User: The target is a DUF2190 family protein from Veillonella caviae.

Target sequence: MQARFVNNGESVTMKADKNIAYGDLVKIGDELVGVAMMNILKGETGTVAIKGAFEVLKAKVALKAGQSVYFKAADGNVTATADDGPKLGITLQEAKADALTVVVKLVG

Starting binder: SREEREIRRKLRREFEKVVARLEAARRAGELTDEQAAHKVERARKHKDRMFREMLAELRARQAQ

Structure prediction before any mutation:
Amino acid sequence: MQARFVNNGESVTMKADKNIAYGDLVKIGDELVGVAMMNILKGETGTVAIKGAFEVLKAKVALKAGQSVYFKAADGNVTATADDGPKLGITLQEAKADALTVVVKLVG
Amino acid sequence: SREEREIRRKLRREFEKVVARLEAARRAGELTDEQAAHKVERARKHKDRMFREMLAELRARQAQ
């Protein structure tokens, strides 16, 4: 069997190793990042979205529409620099360098 | 200084845009009062960090 349908790939359930607040960007392993859809207490499981478009905090860098952005866990934001962390997704709108947020389509 | 005040004003305007969108989401029923307040506070902390970064860059240029 090469593949079997399981679900639409819109969310995952994960066990939190620290408290996670609703709306937090959350690493799932080394390469996947999602958005917490609920508060998740340390040691408990909860739902993390891995599909959809979200307004997220961004570093001081100008971003174009259709640009890859990466999750910097230490700052809780996204950057244009792949070395800062796993890819969160692709921007849906441009954002000026001093804008605080950008809209990102997750590509988890 | 004048440059510092301009940086502060620019970031305040960007922050007010974010707050306006969060308030609109709250009024539309997309966020609870608590969720909106939490997101505002995260955005405020991030704005303050960006201000400190921009101010440090300004001071570095002025010292050259």

Expert: All structures and binding changes here come from a prediction model, not from measurement.

User: The binder's Lys10 and Arg42 form salt bridges with the target's Asp98 and Asp24, respectively. Say whether K10P/R42L raises predicted binding.

Expert: It doesn't; it lowers it, and the model cannot place the binder reliably. Both positive charges go, and proline may distort the first helix, so either substitution could be responsible.

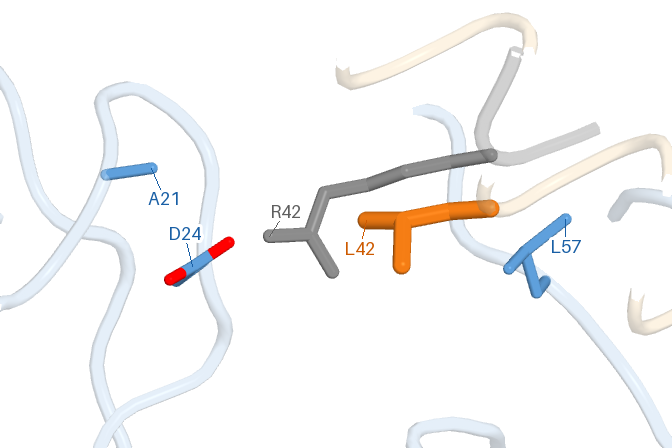
R42L near the target's Ala21, Asp24 and Leu57, with old side chains gray, new ones orange and target residues blue. Only one of the repeated predictions is pictured each time, with dashes for its possible hydrogen bonds; a bond that most other predictions lack is treated as absent in the text.

User: The binder's Glu14 packs against the target's Ala99 and Leu100, near the like-charged Asp98. Is E14I a predicted downgrade?

Expert: Yes, a large one, with no dependable pose. Removing a repulsion sounds helpful, but branched, nonpolar isoleucine may fit poorly here.

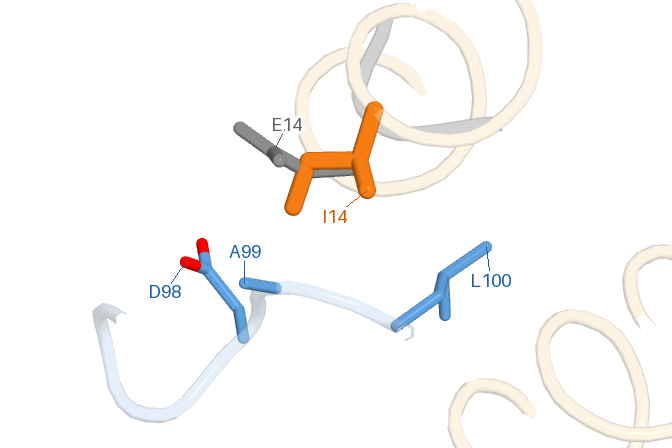
E14I overlaid on the earlier pose, beside the target's Asp98, Ala99 and Leu100.

User: Is predicted binding preserved, improved or reduced when E14M replaces that same glutamate?

Expert: Greatly reduced, again without a reliable pose. Methionine is unbranched, so losing glutamate's polar end is a likelier common cause than branching, though the contacts don't show why.

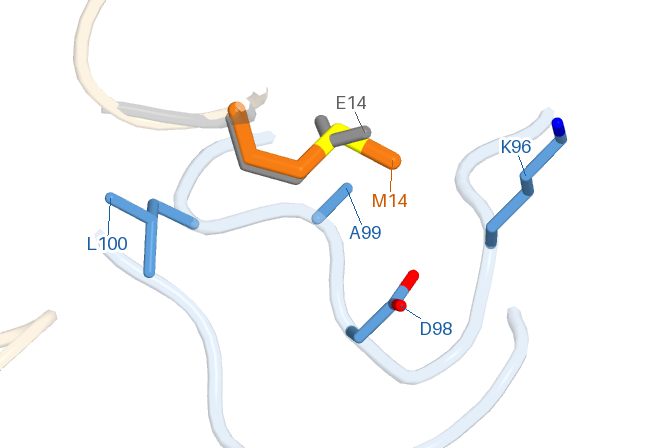
E14M overlaid on the earlier pose, beside the target's Lys96, Asp98, Ala99 and Leu100.

User: The binder's Glu57 forms a salt bridge with the target's Lys60. How would E57K change modelled engagement?

Expert: It weakens it sharply, leaving the pose uncertain. An attraction probably becomes a repulsion between two lysines.

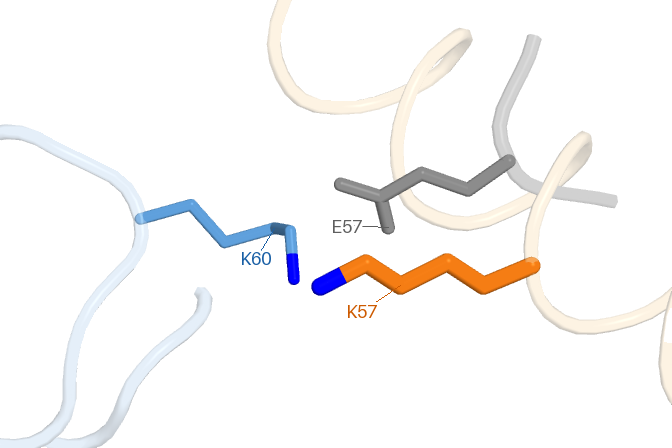
E57K with the target's Lys60.

User: In the binder's second helix, His46 packs on the target's Leu57 and Asn77 and hydrogen-bonds to its Lys58 backbone, while Arg49 pairs with its Asp75. What is the expected effect of H46N/R49K?

Expert: It is expected to enhance binding greatly, and this variant becomes the working design. Asn46 keeps the Leu57 and Lys58 contacts and hydrogen-bonds to Asn77, while Lys49 retains the salt bridge. The binder's His38 also gains a hydrogen bond to the target's Asp24. The compact amide may suit this polar spot, but neither substitution can be credited separately.

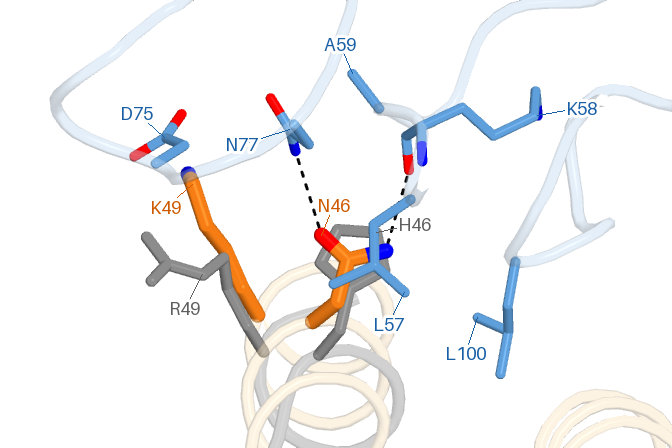
H46N/R49K among the target's Leu57, Lys58, Asp75 and Asn77.

User: The binder's Arg42 still pairs with the target's Asp24. What would you anticipate from R42E?

Expert: A decline in predicted binding. Glu42 only grazes the target's Leu57. The binder's Asn46 gains a hydrogen bond to the target's Leu100 backbone, which apparently cannot offset the lost salt bridge.

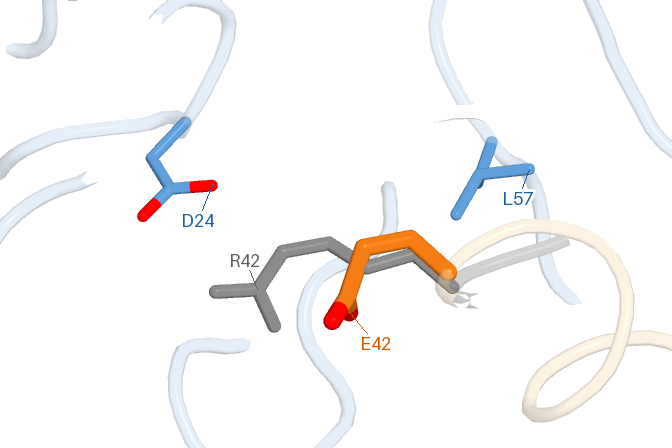
R42E with the target's Asp24 and Leu57.

User: The binder's Leu11 just brushes the target's Asp98. Say whether L11S raises predicted binding.

Expert: It doesn't; binding is about flat, so the working design keeps leucine. Ser11 makes no lasting target contact, but there was probably little to lose.

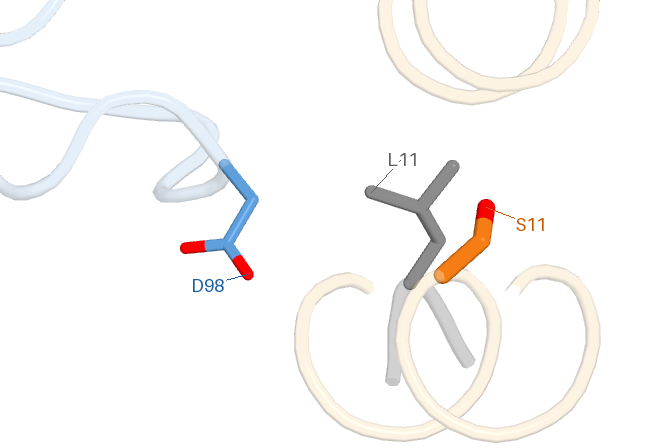
L11S with the target's Asp98.

User: The binder's Glu53 has slight contact with the target's Lys60. Is E53D a predicted downgrade?

Expert: No, essentially a lateral move, and it is not kept. The shorter aspartate loses that contact, which seems dispensable.

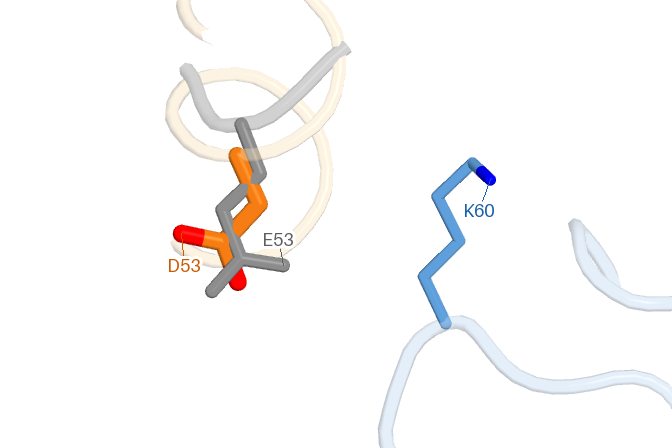
E53D with the target's Lys60.

User: The binder's Met50 rests against the target's Lys60, Asp98 and Leu100. Is predicted binding preserved, improved or reduced after M50Q?

Expert: Greatly reduced. Gln50 stays against Lys60 and hydrogen-bonds to the target's Lys58 backbone, but no longer packs on Asp98 or Leu100. Nonpolar packing across these loops appears worth more than the added bond.

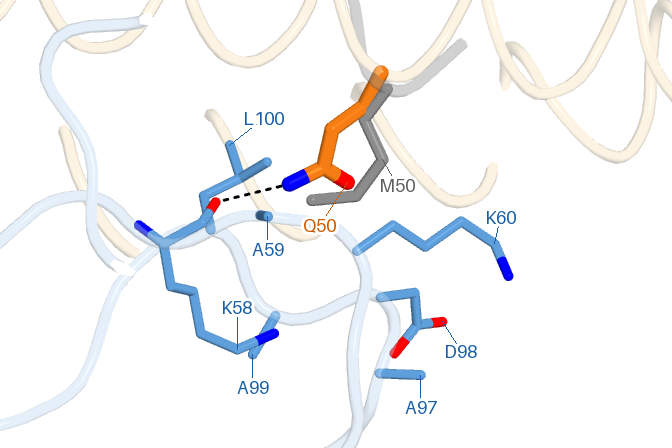
M50Q among the target's Lys58, Lys60, Asp98 and Leu100.

User: The binder's Ala43 scarcely reaches the target's Leu57 and Leu100. How would A43V change modelled engagement?

Expert: It strengthens it, and Val43 joins the working design. Valine packs against Leu57, probably filling hydrophobic space that alanine leaves open. The binder's Asn46 gains a hydrogen bond to the Leu100 backbone, although its Phe15 and Val18 stop packing on that leucine.

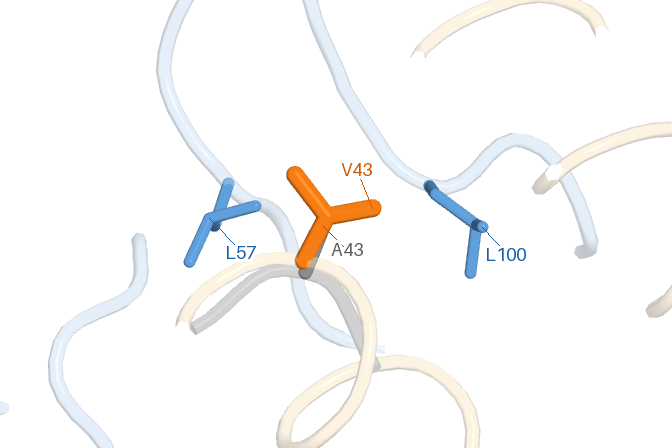
A43V with the target's Leu57 and Leu100.

User: The binder's Phe15 now only skims the target's Leu100, and its Glu57 still pairs with the target's Lys60. What is the expected effect of F15D/E57H?

Expert: It is expected to diminish binding greatly, and no trustworthy pose emerges. Losing the acid opposite Lys60 echoes E57K, but a charge replacing phenylalanine could also hurt.

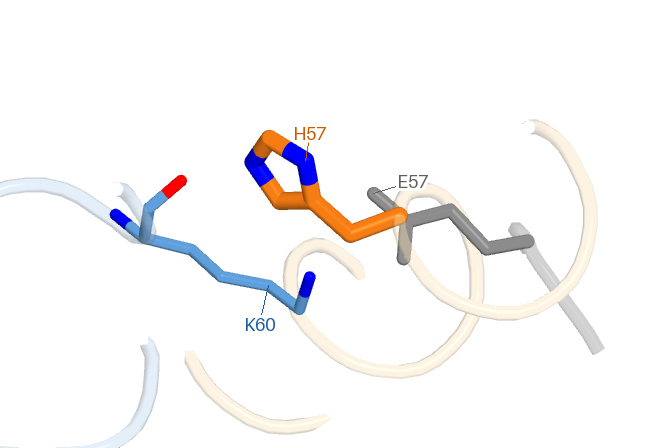
E57H overlaid on the earlier pose, beside the target's Lys60.

User: The binder's Gln35 lies against the target's Tyr22, and its Arg42 pairs with the target's Asp24. What would you anticipate from Q35M/R42E?

Expert: A steep predicted decline. Met35 keeps the tyrosine contact, while Glu42 again loses the salt bridge and grazes the target's Leu57. The drop exceeds that for R42E alone, but the working design has changed since, so methionine's share is unclear.

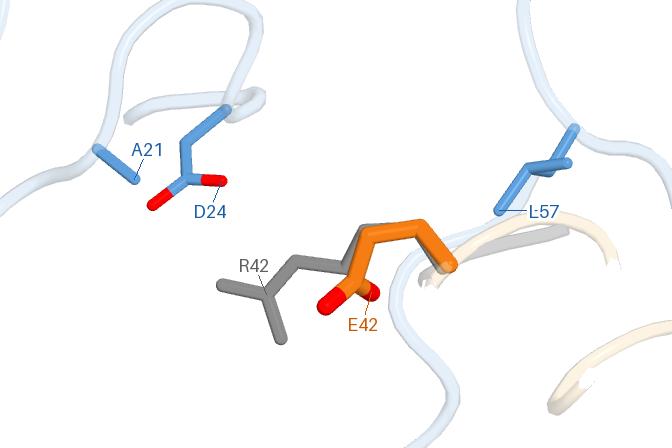
R42E with the target's Ala21, Asp24 and Leu57.

User: Leu31, in the binder's loop, also packs on the target's Tyr22. Say whether L31W raises predicted binding.

Expert: It doesn't; it lowers it. Trp31 still packs on Tyr22, so the contacts offer no explanation; its bulk may be awkward in the loop.

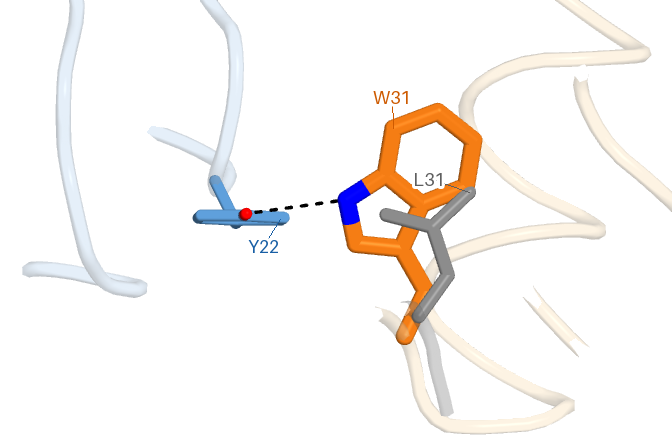
L31W with the target's Tyr22.

User: The binder's Arg21 forms a salt bridge with the target's Glu55 and a hydrogen bond with its Thr101. Is R21A a predicted downgrade?

Expert: Yes. Alanine reaches neither partner, and the binder's Leu31 stops packing on the target's Tyr22. The long, charged arginine probably anchors this end of the first helix.

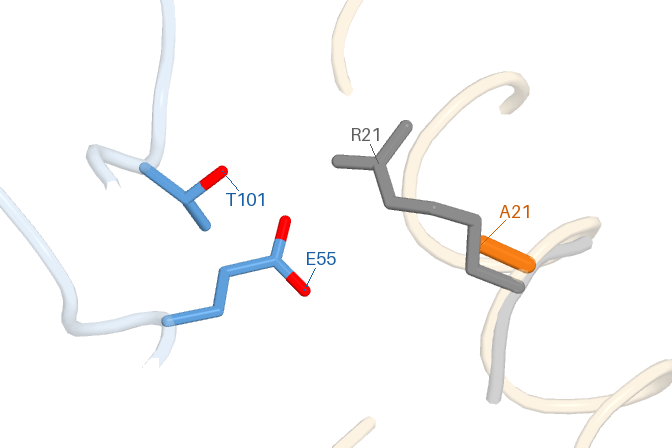
R21A with the target's Glu55 and Thr101.

User: The binder's Met54 packs on the target's Lys60 and Asp98, and its Arg42 pairs with the target's Asp24. Is predicted binding preserved, improved or reduced after R42A/M54L?

Expert: Reduced. Ala42 makes only faint contact with the target's Leu57, and Leu54 keeps Lys60 but not Asp98. The missing salt bridge fits the other Arg42 variants, though leucine may contribute.

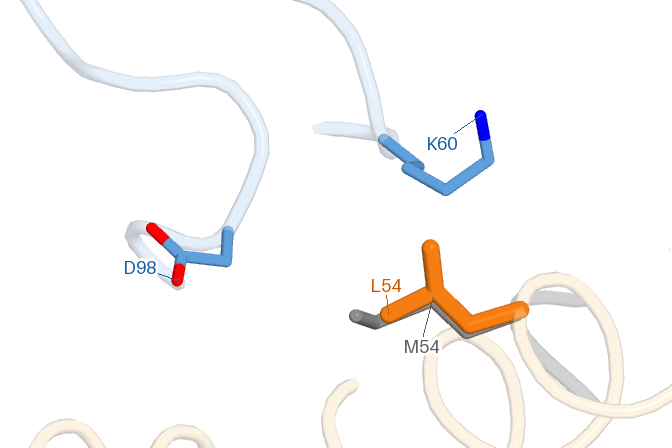
M54L with the target's Lys60 and Asp98.

User: How would M54E, replacing only that methionine against the target's Lys60 and Asp98, change modelled engagement?

Expert: It leaves it about unchanged, so methionine stays. Glu54 packs on Lys60 alone, suggesting that the Asp98 contact matters little here.

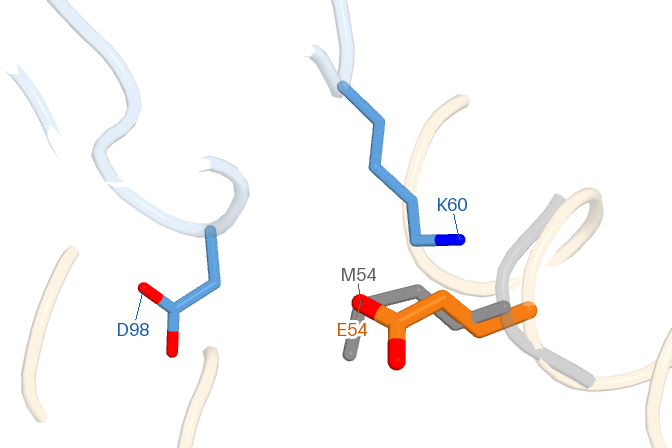
M54E with the target's Lys60 and Asp98.

User: The binder's Phe15 has only its glancing contact with the target's Leu100. What is the expected effect of F15G?

Expert: It is expected to diminish binding. Gly15 still skims Leu100, but the binder's Val43 loses its packing on the target's Leu57. Phenylalanine may support the binder's fold, and glycine tends to loosen helices.

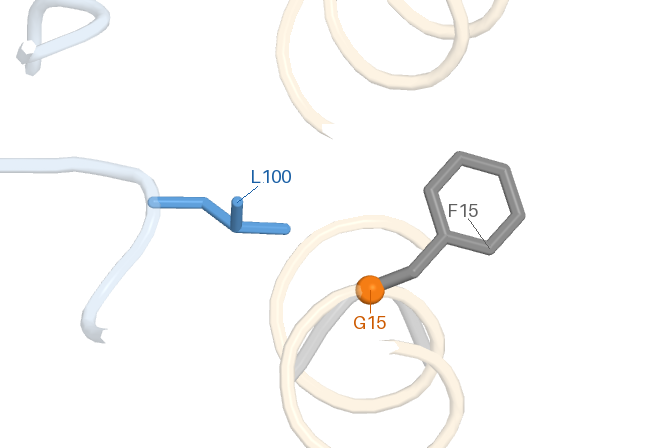
F15G with the target's Leu100.

User: The binder's Lys39 packs on the target's Tyr22. What would you anticipate from K39L?

Expert: A predicted improvement, so Leu39 enters the working design. It only brushes the target's Tyr22 and Gly23, but the binder's Val43 now packs on the target's Leu100 as well as Leu57. The benefit may be indirect, through better seating of the second helix.

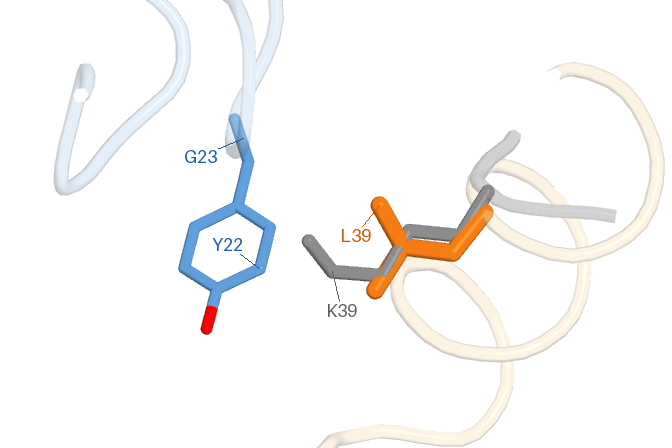
K39L with the target's Tyr22 and Gly23.

User: Which design is best overall, and what does this target want from a binder?

Expert: The best carries K39L/A43V/H46N/R49K, with a confidently modelled interface and predicted binding far above the start.

Final binder: SREEREIRRKLRREFEKVVARLEAARRAGELTDEQAAHLVERVRKNKDKMFREMLAELRARQAQ

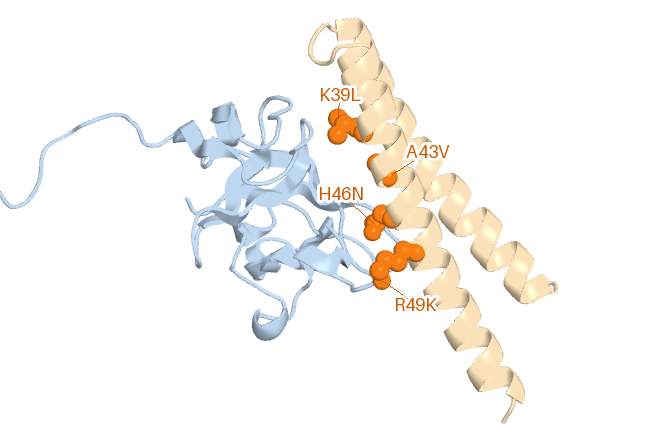
The final complex, with the target pale blue, the binder pale orange and side chains that differ from the start as orange spheres.

The predictions favor complementary charges: binder Arg21, Arg42 and Glu57 opposite the target's Glu55, Asp24 and Lys60. Binder Lys10 and Lys49 also pair with the target's Asp98 and Asp75, though neither is changed alone.

They favor nonpolar packing from binder Val43 and Met50 around the target's Leu57 and Leu100, with leucine at binder position 39. Alongside, binder Asn46, introduced together with Lys49, hydrogen-bonds to the target's Asn77 and the backbone of its Lys58 and Leu100.

Binder positions 11, 53 and 54 tolerate the single substitutions tried. The predictions argue against removing or reversing the charges at binder positions 21, 42 and 57, making Glu14 hydrophobic or Met50 polar, enlarging Leu31 to tryptophan, or stripping away Phe15, however slight its contact with the target.